Researcher: The binder covers a stretch of strands and the neighbouring helical surface on its target, a DUF1292 domain-containing protein from Lachnospiraceae. It is an antibody Fv, numbered sequentially along each chain.

Target: MTLIELQKRLSTENHIIGSLQVECGKRTEVPDIIGIYEENGVFYVYDTNDRGGVVILDEGAEEEMTEALYRRVLKVEKRYLKKRNNI

Starting design: VH: QVQLVQSGAEVKKPGSSVKVSCKASGGDFNTLASSWVRQAPGQGLEYLGWISLPYGLTKYNEKFKGRVTITADKSTSTAYMELSSLRSEDTAVYYCARLILYGTRILVAGKYWGQGTMVTVSS VL: DVVMTQSPLSLPVTLGQPASISCRSSQSLLDSDGDTQLYWFQQRPGQSPRRLIYKASNRSSGVPDRFSGSGSGTDFTLKISRVEAEDVGVYYCMQAIQAILTFGQGTKLEIK

How do they meet?

Modeller: The heavy chain mainly covers the strands, which mix hydrophobic and acidic side chains. The light chain faces the largely basic helical surface. All structures and binding effects here are computed predictions, not measurements.

Researcher: Does heavy K111L/light D35K improve the predicted affinity?

Modeller: No, it drops sharply. In the starting design, heavy Lys111 hydrogen-bonds to the backbone of target Glu59 and forms a salt bridge with target Glu64, while light Asp35 pairs with target Lys75. The candidate cannot be placed reliably. Removing one complementary charge and reversing another probably hurts, but their shares cannot be separated.

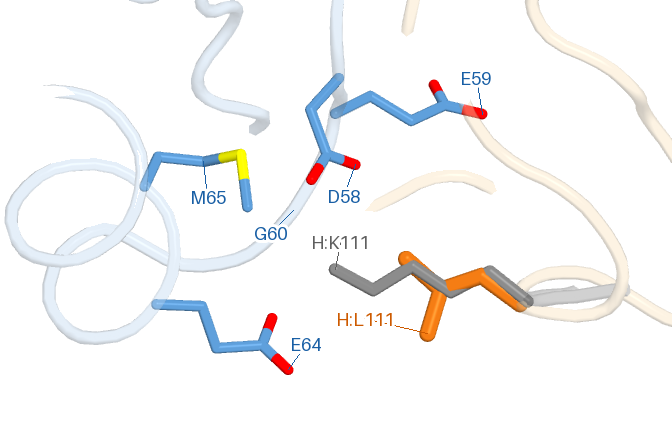
Heavy K111L overlaid on the earlier pose near target Asp58 to Gly60, Glu64 and Met65, with the old side chain gray, the new orange and the target's residues blue. Here and below, any dashes link polar atoms that lie close in one sampled model; the text counts only contacts that most of the models share.

Researcher: Will light N58I let the binder engage the target more strongly?

Modeller: Yes, more strongly in the prediction. Light Asn58, in CDR-L2, has no consistent partner, whereas isoleucine rests against target Arg71, plausibly suiting the hydrocarbon stretch of that side chain. Light Tyr54 also gains packing and a hydrogen bond with target Asp58. This becomes the running best.

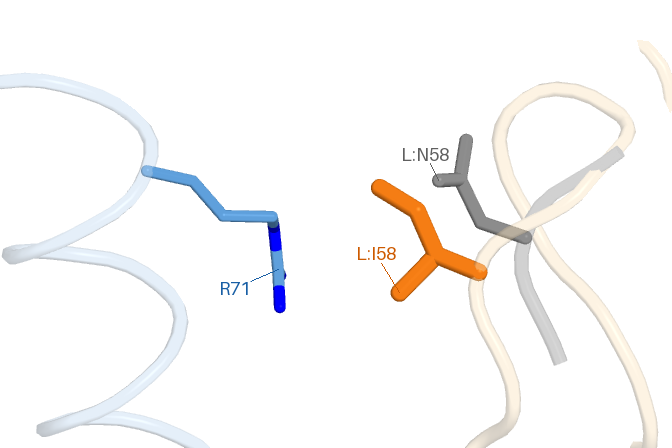
Light N58I beside target Arg71.

Researcher: What's heavy D28E likely to do to binding?

Modeller: Likely nothing, as modelled. The longer side chain in CDR-H1 reaches target Tyr37 and hydrogen-bonds to it, but still holds a negative charge near target Glu39. Light Tyr54 also loses its packing against target Asp58. The mutation is not kept.

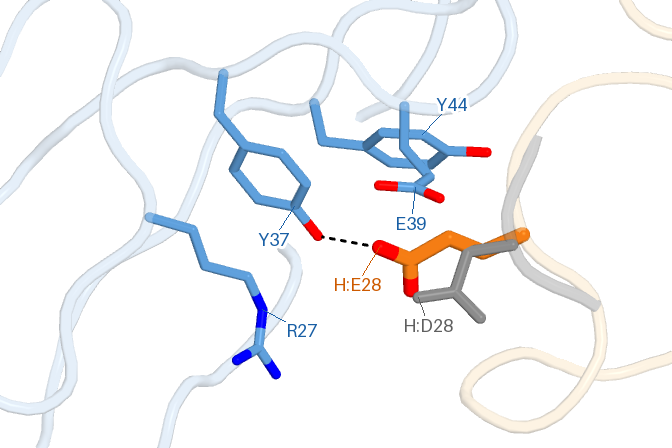
Heavy D28E among target Arg27, Tyr37, Glu39 and Tyr44.

Researcher: Suppose someone swaps in heavy G27D/I100V. Is that an upgrade?

Modeller: No, a large predicted downgrade. Heavy Gly27 hydrogen-bonds through its backbone to target loop residue Asn40. Aspartate loses those bonds and sits near target Glu59, a like charge. In CDR-H3, heavy Val100 keeps isoleucine's contacts with target Ile56, Leu57 and Asp58 but misses Glu59. Light Tyr54 also shifts from target Asp58 to Glu64. Either mutation could be responsible.

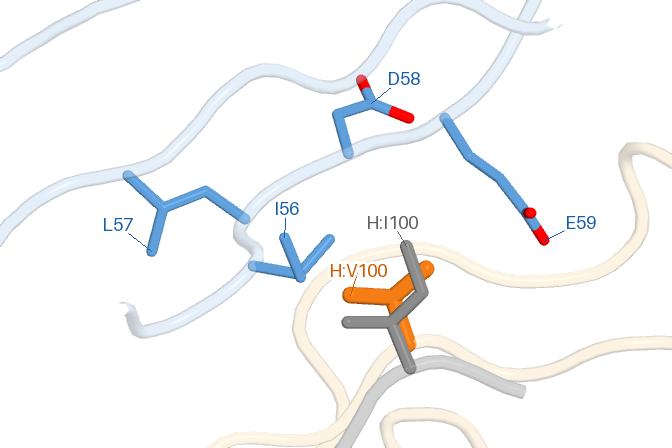
Heavy I100V beside target Ile56, Leu57, Asp58 and Glu59.

Researcher: Is complex formation favoured or disfavoured by heavy Y112H?

Modeller: Disfavoured, in the prediction. Heavy Tyr112 lies against target Glu59, which the smaller histidine only grazes. Heavy Arg98 loses its salt bridge to that glutamate, and packing disappears between heavy Leu32 and target Ile56, and between light Tyr54 and target Asp58. The larger ring may steady the surrounding interface.

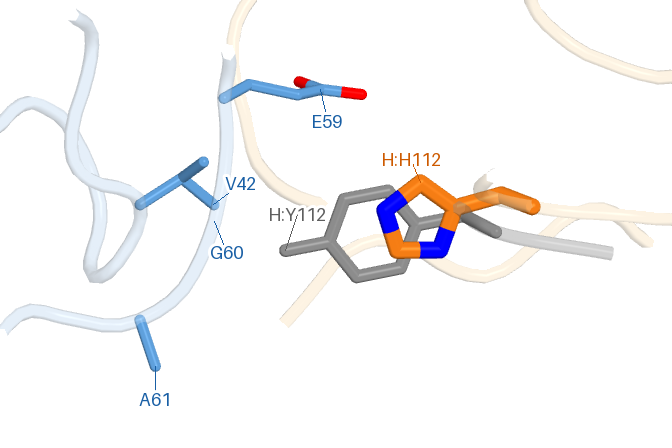
Heavy Y112H near target Val42, Glu59, Gly60 and Ala61.

Researcher: Is the binder worse after heavy R98V than the running best is?

Modeller: Yes, it is predicted to bind far worse. Heavy Arg98 forms a salt bridge with target Glu59, for which valine has neither the charge nor the reach. That loss is the likely cause, though there is no dependable pose to show the new contacts.

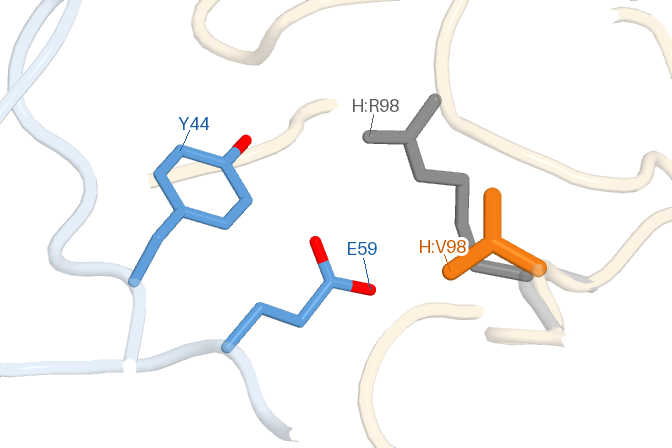
Heavy R98V overlaid on the earlier pose, with target Tyr44 and Glu59.

Researcher: Does heavy I100L/Y102P improve affinity?

Modeller: No, predicted affinity falls steeply. Heavy Ile100 lies along target Ile56 to Glu59, and heavy Tyr102 covers target Val55. The candidate's placement is uncertain. Leucine branches differently and proline restricts the backbone, so either might spoil the fit of CDR-H3 against the strand.

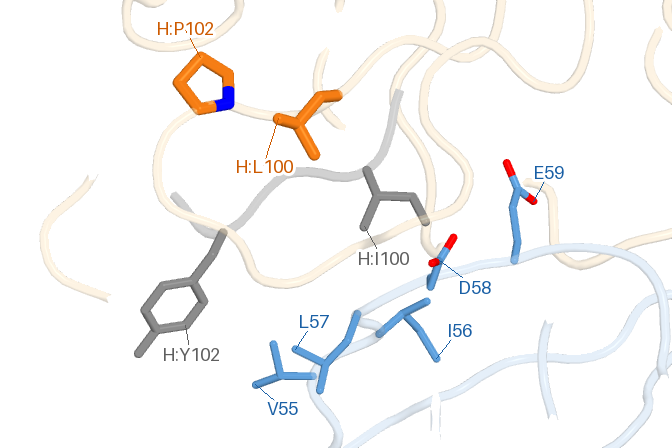
Heavy I100L/Y102P overlaid on the earlier pose, along target Val55 to Glu59.

Researcher: Will heavy D28N/light G34E make the binder engage more strongly?

Modeller: Yes, more strongly, as computed. Heavy Asn28 keeps the backbone hydrogen bond with target Tyr44 and replaces the like-charge encounter with target Glu39 by a hydrogen bond. In CDR-L1, light Glu34 forms a salt bridge with target Arg79, where glycine has no lasting contact. Light Tyr54 loses its packing on target Asp58. Both mutations look helpful, though neither is isolated, and both enter the running best.

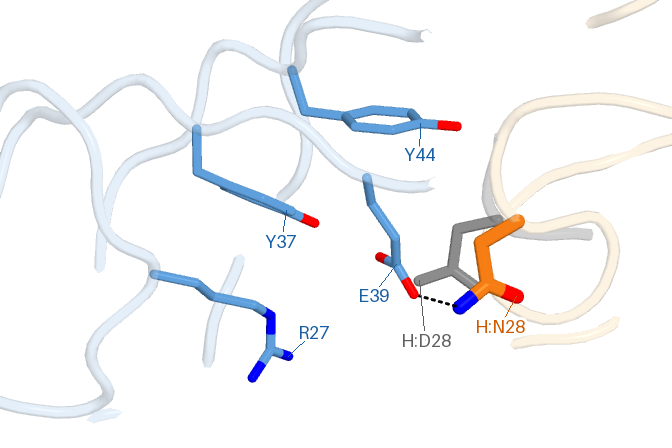
Heavy D28N among target Arg27, Tyr37, Glu39 and Tyr44.

Researcher: What's heavy Y102D/light E34D likely to do?

Modeller: Likely nothing to predicted binding. Heavy Asp102 touches target Val55 as tyrosine does, and light Asp34 preserves the salt bridge with target Arg79. The aromatic ring seems dispensable in this pairing. Neither mutation is kept.

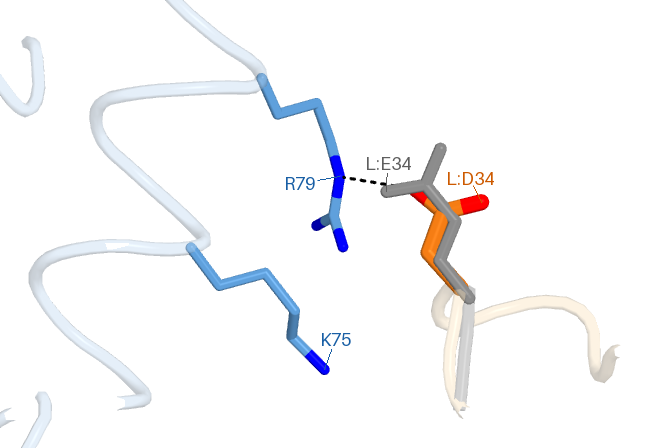
Light E34D beside target Lys75 and Arg79.

Researcher: Would swapping in light Y54E be an upgrade?

Modeller: No, a predicted downgrade. Light Tyr54, a framework residue, hydrogen-bonds to target Arg71. Glutamate gives that up and sits near target Asp58 and Glu64, which probably repel it. Light Asp33 also loses salt bridges with target Arg72 and Lys75, and light Lys55 ends up near the like-charged target Arg72.

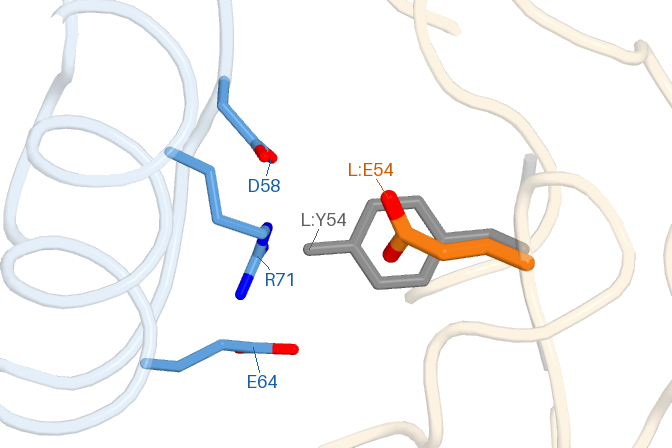
Light Y54E among target Asp58, Glu64 and Arg71.

Researcher: Does heavy L32M favour or disfavour complex formation?

Modeller: Neither; modelled formation is about the same. Leucine rests on target Ile56 and methionine on target Glu59, apparently an even trade. The running best stands.

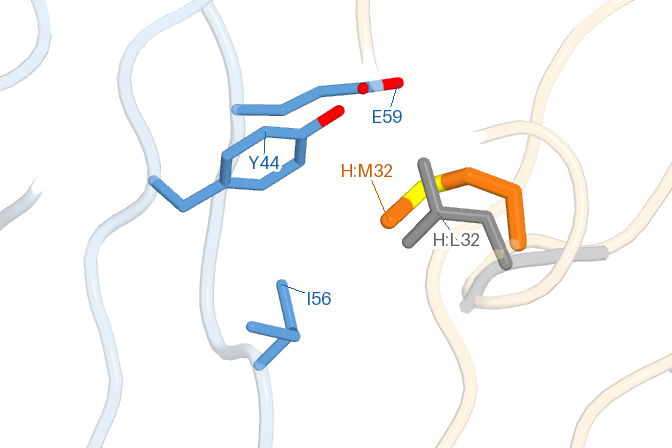
Heavy L32M near target Tyr44, Ile56 and Glu59.

Researcher: Does light S60K make a worse binder than the running best?

Modeller: Yes, it is expected to bind worse. Serine and lysine both merely brush target Glu64, so the added charge earns no salt bridge. Meanwhile light Arg51 loses its own bridge to that glutamate, which may outweigh light Tyr54 regaining its packing against target Asp58.

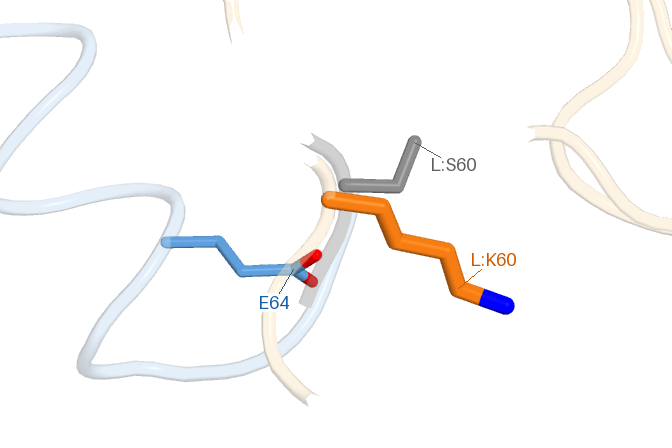
Light S60K beside target Glu64.

Researcher: Does light E34D alone improve affinity?

Modeller: No, predicted affinity is steady. Both acids pair with target Arg79, suggesting that charge matters more than length here. The running best keeps glutamate.

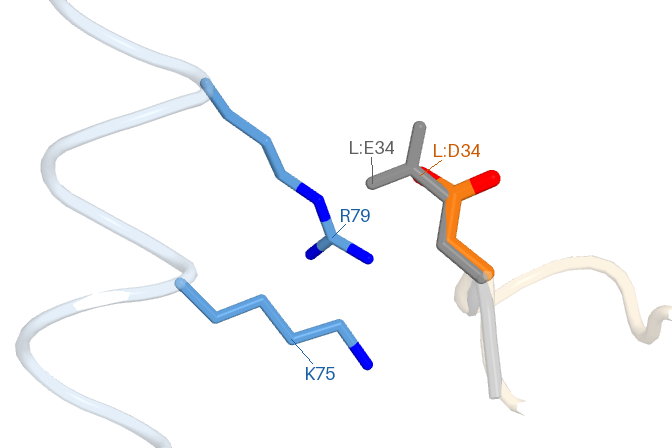
Light E34D with target Lys75 and Arg79.

Researcher: Will heavy L32V let the binder engage more strongly?

Modeller: Yes, the prediction is stronger binding. Valine gives up leucine's packing on target Ile56 and only skims target Tyr44 and Glu59. However, heavy Thr31 now settles against target Tyr44 and Ile56, and heavy Arg98 against target Glu59, although heavy Ile100 loses target Asp58. The smaller side chain may let its neighbours approach. This becomes the running best.

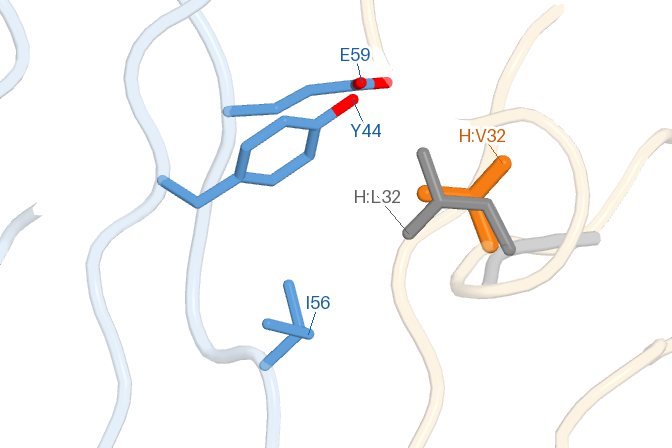
Heavy L32V near target Tyr44, Ile56 and Glu59.

Researcher: What's the likely effect of heavy K111Y?

Modeller: Likely none on computed binding. Lysine's salt bridge with target Glu64 gives way to a glancing contact. New contacts may compensate: heavy Ile100 meets target Asp58, heavy Tyr112 meets target Gly60, and light Tyr54 hydrogen-bonds to target Glu64. Lysine stays, but its bridge appears replaceable.

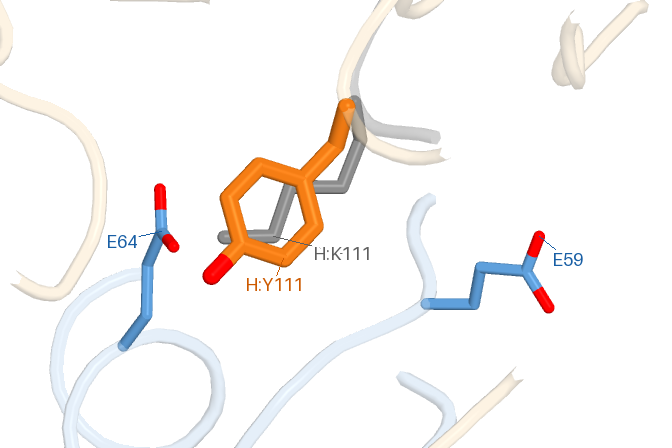
Heavy K111Y beside target Glu59 and Glu64.

Researcher: Suppose heavy L107I goes in. Is that an upgrade?

Modeller: No, more of a wash in the prediction. Both isomers offer a hydrophobic surface to target Leu57. Light Ser61 loses a backbone hydrogen bond with target Glu64, at no evident cost. Leucine stays.

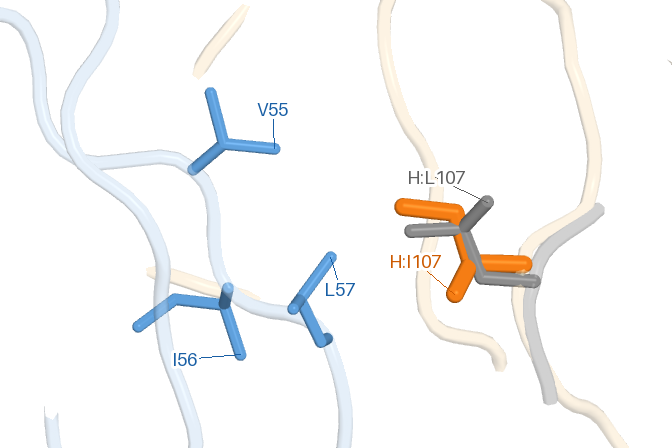
Heavy L107I beside target Val55, Ile56 and Leu57.

Researcher: Which candidate is best overall?

Modeller: The one carrying heavy D28N/L32V and light G34E/N58I. Its predicted binding is far better than the starting design's, and its interface is modelled with confidence.

Its sequence is: VH: QVQLVQSGAEVKKPGSSVKVSCKASGGNFNTVASSWVRQAPGQGLEYLGWISLPYGLTKYNEKFKGRVTITADKSTSTAYMELSSLRSEDTAVYYCARLILYGTRILVAGKYWGQGTMVTVSS VL: DVVMTQSPLSLPVTLGQPASISCRSSQSLLDSDEDTQLYWFQQRPGQSPRRLIYKASIRSSGVPDRFSGSGSGTDFTLKISRVEAEDVGVYYCMQAIQAILTFGQGTKLEIK

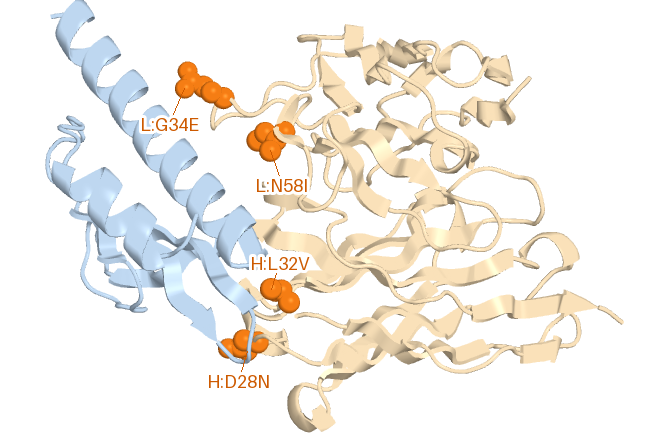
The whole final complex, with the target pale blue, the binder pale orange and side chains that differ from the start as orange spheres.

Researcher: What does this target want from a binder?

Modeller: Along the strands, the predictions favour heavy Arg98 and Tyr112 against target Glu59, with aliphatic side chains at heavy 100 and 107 covering target Ile56 and Leu57. They prefer compact valine to leucine or methionine at heavy 32. The best candidate also has heavy Gly27 bonding to target Asn40, and a neutral amide at heavy 28 beside target Glu39.

On the helical surface, they favour acids at light 33 to 35 facing target Arg72, Lys75 and Arg79, with light Tyr54 and hydrophobic light Ile58 meeting target Arg71. Light Arg51 and heavy Lys111 pair with target Glu64, though tyrosine can replace that lysine.

The predictions argue against an acid at light 54, lysine at light 60, valine at heavy 98 and histidine at heavy 112. An acid at heavy 27, proline at heavy 102 and a positive charge at light 35 also look risky, though each appears only alongside another mutation.